# Minibinder variants against a GCN5-related N-acetyltransferase

The target is a GCN5-related N-acetyltransferase from Actinomycetes, or possibly one domain of it.

Target sequence: MSQVIREAEESDLPGIVGFEIDIARISFGDEAITDPAVHEKRVRSSLGKAGEITLVAGQPGTEPLGWAWLSRRTNSLTGARYGNFRSLAVAEHPERAETGERLLDEVIARCRADGIDELVGKVHADNLAMRALYRKFDFEAVHLTMRKRLAP

Starting binder: SELREKYAKEFKALEKEVDKKLIKLLGSKEKNEARIEQLREARALIKEAIEFFEKGKPIEDLEKILDKLDFAPPSQYAEQAVDLIDEYKDEA

Here is the predicted structure of the unmutated complex.
Amino acid sequence: MSQVIREAEESDLPGIVGFEIDIARISFGDEAITDPAVHEKRVRSSLGKAGEITLVAGQPGTEPLGWAWLSRRTNSLTGARYGNFRSLAVAEHPERAETGERLLDEVIARCRADGIDELVGKVHADNLAMRALYRKFDFEAVHLTMRKRLAP
Amino acid sequence: SELREKYAKEFKALEKEVDKKLIKLLGSKEKNEARIEQLREARALIKEAIEFFEKGKPIEDLEKILDKLDFAPPSQYAEQAVDLIDEYKDEA
Repeated sequence: MSQVIREAEESDLPGIVGFEIDIARISFGDEAITDPAVHEKRVRSSLGKAGEITLVAGQPGTEPLGWAWLSRRTNSLTGARYGNFRSLAVAEHPERAETGERLLDEVIARCRADGIDELVGKVHADNLAMRALYRKFDFEAVHLTMRKRLAP
Repeated sequence: SELREKYAKEFKALEKEVDKKLIKLLGSKEKNEARIEQLREARALIKEAIEFFEKGKPIEDLEKILDKLDFAPPSQYAEQAVDLIDEYKDEA
């Protein structure tokens, strides 16, 4: 499982779509969009584009063990360069923590090489694995939406 | 232009999907206020995008919408709006 971090290719789309559906289900439950075609269209349009980082973990020709997607941005008001972290997912397997760390290391290295000053991302409160990984990499929460149910 | 009309139509279709979901959430006995707020924010930005495409507004207005979407609360519809903006910019 010492897998290469590599550019995502079209042959990886079924696995990547699976990751996107998993993220949606964790984040939105019964309301998750699970139509593979919706997710495939989103991802396919980003593969190989200069403004996008689209990486997978795993040997070519095998099902990807992890997926990272970041869009390079320039803030229109400040001119500051930032990366919008679109997706980060890792399959259930014994080395998933290491795989996640390697994916993040590579994304961060590429962002630094591109002069990107910060990364922003959104993660649902129930996505415990990705929250833990973001915390290990010193991401900080800047806004929190909080809920207290008062009805039965 | 034809390109702007294409994307106005795409964003209107997205708005209809958000409206359907929002109506369902508002009609439930136990309201999920966090999800309702997420959808209202996404809907507002989608409406701004429709106006951009229909009114022929300057590209700077679209870039402001994109920034707002990138920093908005998580939403499957906000993500689709980002994708549509990126597609438009690639084709333009």

All structures and outcomes here are computed predictions, not laboratory measurements.

## Around target Glu31, Ser76 and Phe28

What happens with Leu25Ala and Glu63Gln? Leu25, in the binder's helix 1, grazes target Glu31, and Glu63, in helix 3, grazes target Ser76.

Result: The variant ranks about level with the starting design, which remains the template for further mutations. Ala25 loses touch with the target, while Gln63 still brushes Ser76. Such marginal contacts probably contribute little.

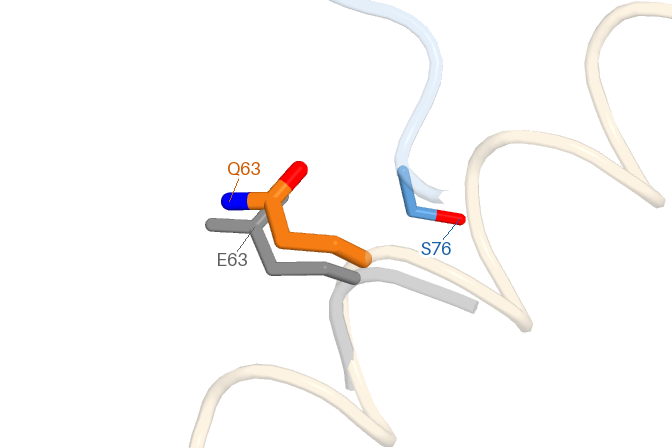
Glu63Gln beside target Ser76, with the old side chain gray, the new one orange and the target's residues blue. Only one of the repeated predictions is pictured each time, with dashes for its possible hydrogen bonds; the text follows the consensus of the predictions, so the two can differ.

How does Ser75Met fare, at a binder loop position that just reaches target Phe28?

Result: The score is essentially unchanged, and the template stays. Methionine reaches Phe28 no better than serine, so its greasy side chain apparently goes unused. Some contacts shift elsewhere, with no net effect.

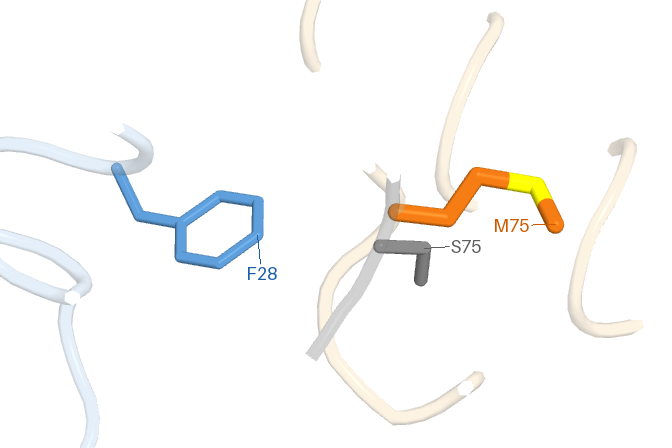
Ser75Met next to target Phe28.

What do Glu30Trp and Glu79Trp do together? Binder Glu30, in a loop, forms a salt bridge with target Arg149. Glu79, in helix 4, pairs with target Arg42, Arg86 and Lys122.

Result: This variant ranks lower and is dropped. Trp30 rests on target Ala151, and Trp79 on Phe28 and Arg42. Aromatic packing seems a poor trade for charge pairing, though the mutations are not tested apart.

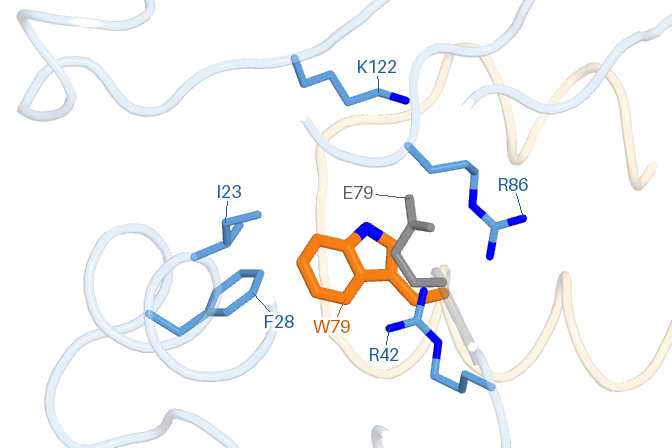
Glu79Trp among target Ile23, Phe28, Arg42, Arg86 and Lys122.

What comes of Lys21Arg with Asp61Glu? Lys21, in the binder's helix 1, skims target Glu31, and Asp61, in helix 3, has no lasting contact with the target.

Result: The pair is superior by the score and becomes the template. Arg21 still only skims Glu31 and Glu61 makes no stable contact, so the contacts do not explain the gain.

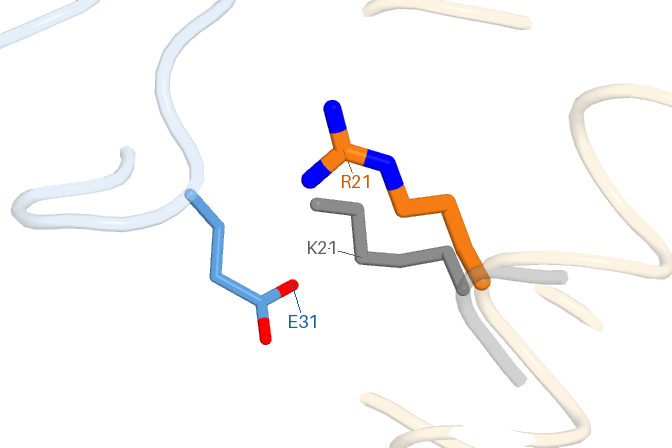
Lys21Arg near target Glu31.

## Helices 3 and 4 and the loop between them

How does the binder respond to Glu63Arg and Pro74Ala? Glu63 lightly touches target Ser76, and Pro74, in the loop before helix 4, lies against target Lys122.

Result: The template is kept, as the variant is inferior by the score. Both new residues retain the old contacts. The charge reversal or the loss of proline's rigidity could be responsible, but the contacts do not say.

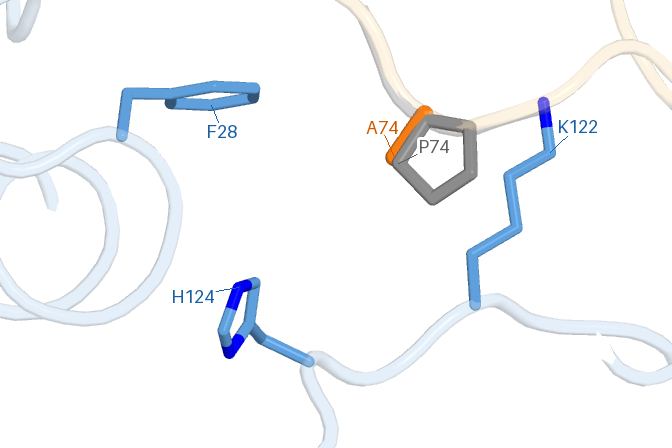
Pro74Ala with target Phe28, Lys122 and His124.

What about Gln76Leu? Binder Gln76, in helix 4, nestles against target Phe28, Ala32 and Ile33 and hydrogen-bonds to the backbone of Glu31 and Ile33.

Result: The mutation is predicted to destabilize the complex greatly and is discarded. Leu76 contacts target Ile33 and His39, and binder Tyr77 and Val82 lose their packing. Leucine cannot make the amide's hydrogen bonds, which probably anchor the helix to this target loop.

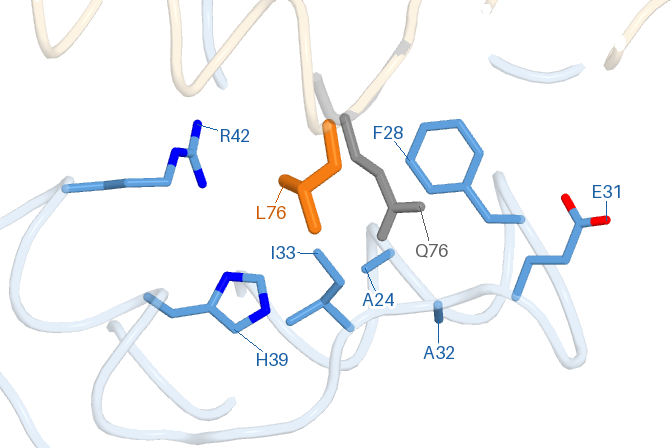
Gln76Leu amid target Phe28, Glu31, Ala32, Ile33 and His39.

What is the effect of Asp70Gln? In the binder's helix 3, Asp70 forms a salt bridge with target Arg73 and hydrogen-bonds to Tyr82 and Asn84.

Result: It ranks lower and is not kept. Of these partners, Gln70 retains only Asn84. A short, charged side chain likely fits this polar site better than a longer, neutral one.

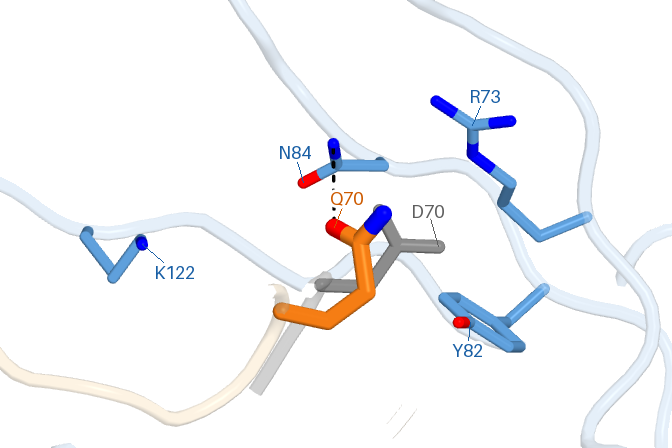
Asp70Gln facing target Arg73, Tyr82, Asn84 and Lys122.

How does Val82Pro fare, where the binder's helix 4 leans on target Arg86?

Result: Far inferior by the score, it leaves the template in place. Pro82 only grazes target Arg73 and Arg86, and binder Glu79 loses its salt bridge to Arg86. Proline lacks the backbone NH a helix needs and may distort this stretch.

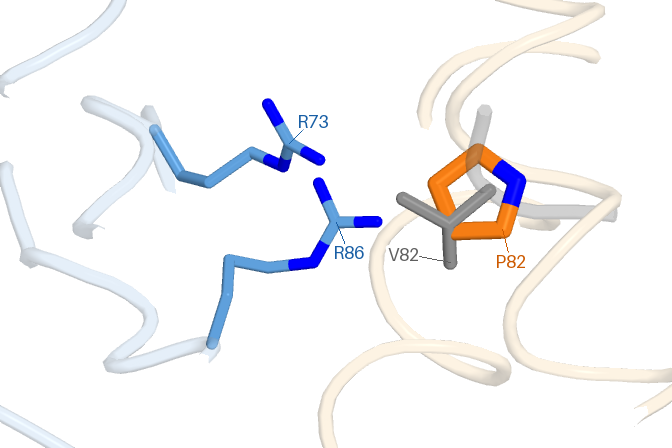
Val82Pro beside target Arg73 and Arg86.

What does Pro74Phe do at the binder loop position resting on target Lys122?

Result: It is predicted to stabilize the complex and becomes the template. Phe74 keeps Lys122 and also reaches target Ile23, Ser27 and Phe28, while binder Arg35 gains a hydrogen bond to the Phe28 backbone. The large ring probably covers surface that proline leaves exposed.

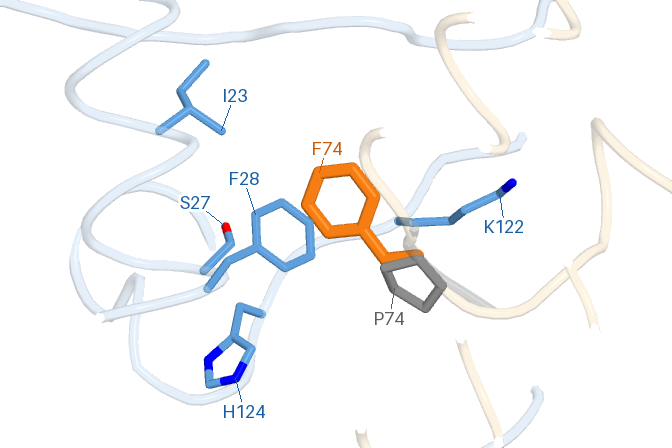
Pro74Phe among target Ile23, Ser27, Phe28, Lys122 and His124.

What follows from Arg35His with Gln76Phe? Arg35, in the binder's helix 2, lies on target Phe28 and hydrogen-bonds to the backbone of Ser27 and Phe28. Gln76 bonds to the backbone of target Glu31 and Ile33.

Result: The variant ranks far lower and is set aside. His35 loses contact, and Phe76 packs against target Phe28, Ile33, Val38, His39 and Arg42 without hydrogen bonding. As with Leu76, hydrophobic contact seems not to replace backbone bonds, although His35 may share the cost.

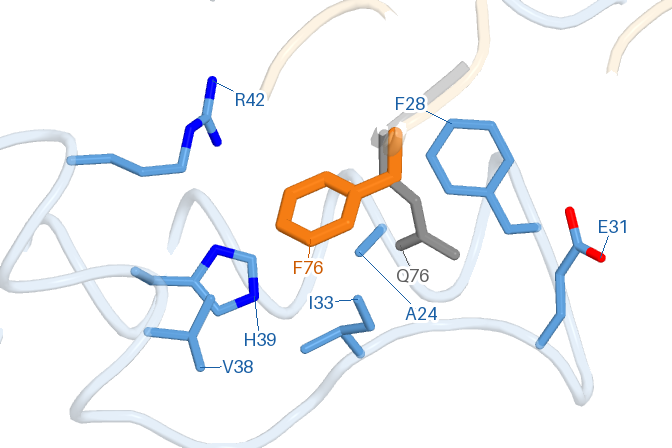
Gln76Phe with target Phe28, Glu31, Ile33, Val38, His39 and Arg42.

## The target's basic patch and its surroundings

How do Ala72Leu and Glu79Gln fare? The backbone of binder loop residue Ala72 hydrogen-bonds to target Lys122, and Glu79 pairs with target Arg42, Arg86 and Lys122.

Result: A large destabilization is predicted, so the template stands. Leu72 keeps the backbone bond, but Gln79 merely rests on Arg42, and binder Arg35 loses its bonds to the target backbone. The missing charge is a plausible cause, though leucine's bulk may also matter.

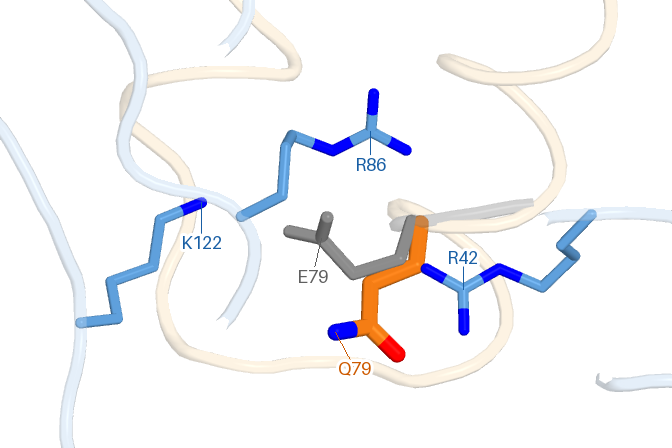
Glu79Gln facing target Arg42, Arg86 and Lys122.

What happens with Asp67Arg and Glu79Pro? Asp67, in the binder's helix 3, sits against target Asn75 and hydrogen-bonds to Ser76 and Tyr82. Glu79 holds the salt bridges to the basic patch.

Result: The pair is far inferior by the score and is dropped. Arg67 has no lasting contact, and Pro79 just brushes target Arg42 and Arg86. Binder Asp70 and Phe71 also stop packing against target Tyr82. Either lost carboxylate, or a proline in helix 4, could account for the fall.

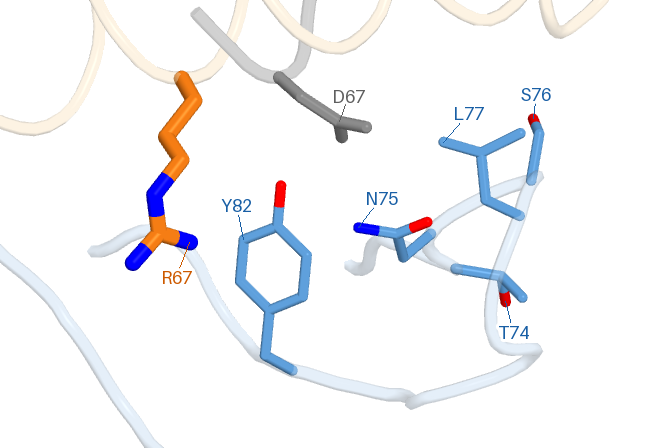
Asp67Arg near target Asn75, Ser76 and Tyr82.

What if Arg21Phe accompanies Glu79Gln? Binder Arg21 skims target Glu31, while Glu79 pairs with target Arg42, Arg86 and Lys122.

Result: This variant ranks much lower and is not adopted. Phe21 settles against Glu31, but Gln79 makes only glancing contacts. Binder Asp86 picks up target Arg86, apparently without compensating. The repeated drop with Gln79 points toward the lost charge without isolating it.

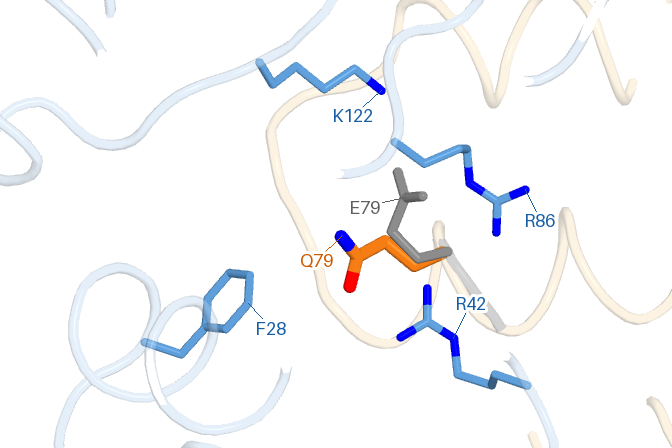
Glu79Gln among target Phe28, Arg42, Arg86 and Lys122.

What do Leu66Ala and Ser75Met do together? Leu66, in the binder's helix 3, lies against target Arg73, and Ser75 grazes target Phe28.

Result: They are predicted to destabilize the complex sharply, and neither is kept. Ala66 no longer reaches the target, Met75 still grazes Phe28, and binder Val82 slips off target Arg86. Since Ser75Met alone was neutral in the starting design, the lost leucine packing is the likelier cause.

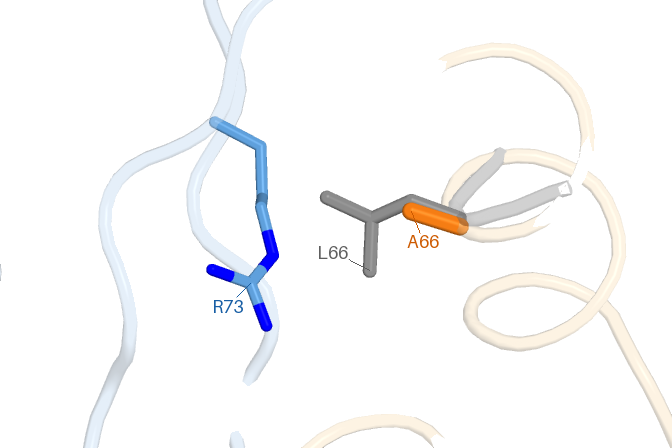
Leu66Ala beside target Arg73.

How does Glu79Gln fare with Asp83Tyr? Both acids, in the binder's helix 4, form salt bridges with target Arg42 and Arg86, and Glu79 also reaches Lys122.

Result: The variant falls far below the template in rank and is discarded. Gln79 rests on target Phe28, Tyr83 packs against Arg42, Trp69 and Arg86, and binder Arg35 lets go of Ser27 and Phe28. Removing both charges probably leaves the arginines poorly compensated.

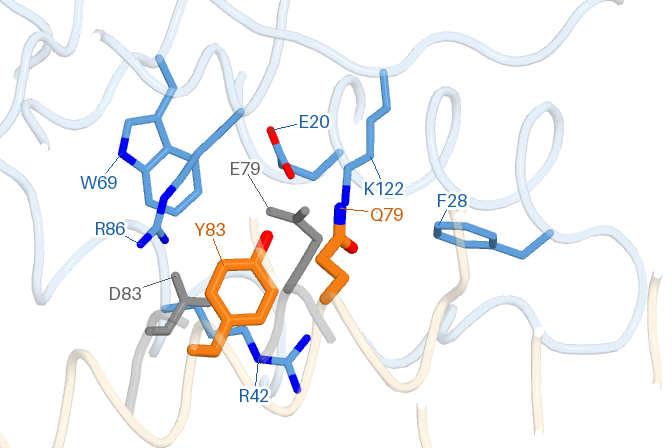
Asp83Tyr and Glu79Gln with target Phe28, Arg42, Trp69, Arg86 and Lys122.

## The binder loop beside target Lys122

What comes of Glu60Lys and Ala72Gly? Glu60, in the binder's helix 3, has no stable contact with the target, and the Ala72 backbone hydrogen-bonds to target Lys122.

Result: The variant ranks higher and becomes the template. Lys60 makes no stable contact either, and Gly72 only brushes Lys122. Binder Glu79 loses its salt bridge to Lys122, while Phe74 gains packing on target His124. Glycine's flexibility may let the ring settle, but neither mutation is tested alone.

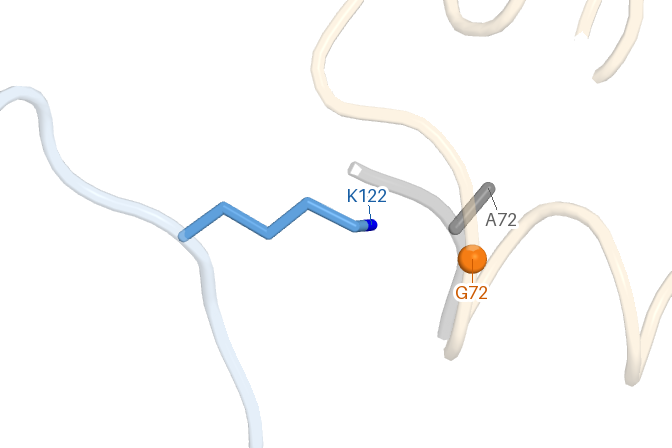
Ala72Gly next to target Lys122.

What do Gly72Ala and Phe74Pro do, restoring the binder's original loop? Gly72 brushes target Lys122, and Phe74 lies across target Ser27, Phe28, Lys122, Val123 and His124.

Result: The variant is much inferior by the score, and the template is retained. Ala72 regains its backbone bond, but Pro74 touches only Lys122 and His124. Lost aromatic packing likely contributes, in line with the earlier gain from Pro74Phe alone.

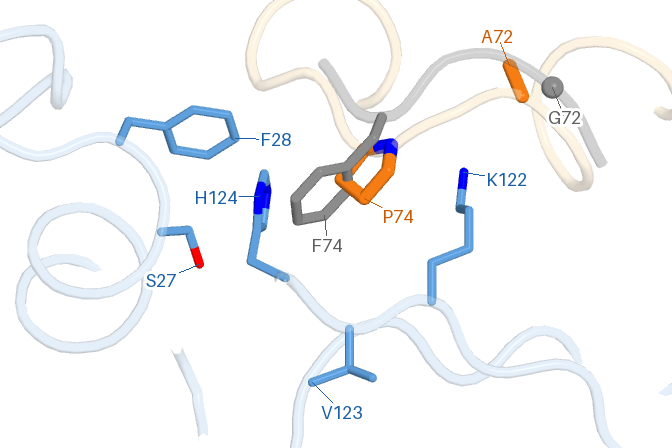
Phe74Pro and Gly72Ala with target Ser27, Phe28, Lys122, Val123 and His124.

## The interface as a whole

The best design carries Lys21Arg, Glu60Lys, Asp61Glu, Ala72Gly and Pro74Phe. It ranks far higher than the starting binder, and its interface is predicted with confidence.

Final binder: SELREKYAKEFKALEKEVDKRLIKLLGSKEKNEARIEQLREARALIKEAIEFFEKGKPIKELEKILDKLDFGPFSQYAEQAVDLIDEYKDEA

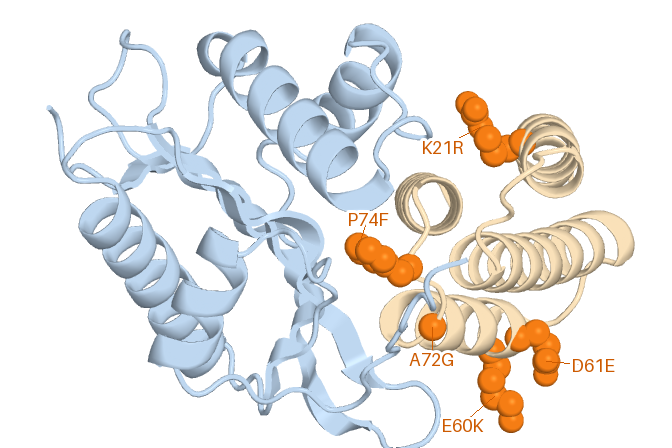
The whole final complex, with the target pale blue, the binder pale orange and side chains that differ from the start shown as orange spheres.

What does this target want from a binder? The predictions favor acids facing its arginines: binder Glu79 and Asp83 against target Arg42 and Arg86, and binder Asp70 against target Arg73, Tyr82 and Asn84. They also favor side chains that hydrogen-bond to the target's backbone, namely Gln76 to Glu31 and Ile33, Arg35 to Ser27 and Phe28, and Asp67 to Ser76.

Packing is favored from an aromatic ring at binder position 74, between target Phe28 and His124, and from Leu66 and Val82 against target Arg73 and Arg86. The single mutations at 70, 74, 76 and 82 give the clearest evidence. The other preferences rest on paired mutations, as do the gains with Arg21, Lys60, Glu61 and Gly72.

The predictions argue against neutralizing the interface acids, trading backbone hydrogen bonds for hydrophobic bulk, shrinking Leu66 or putting proline within helix 4.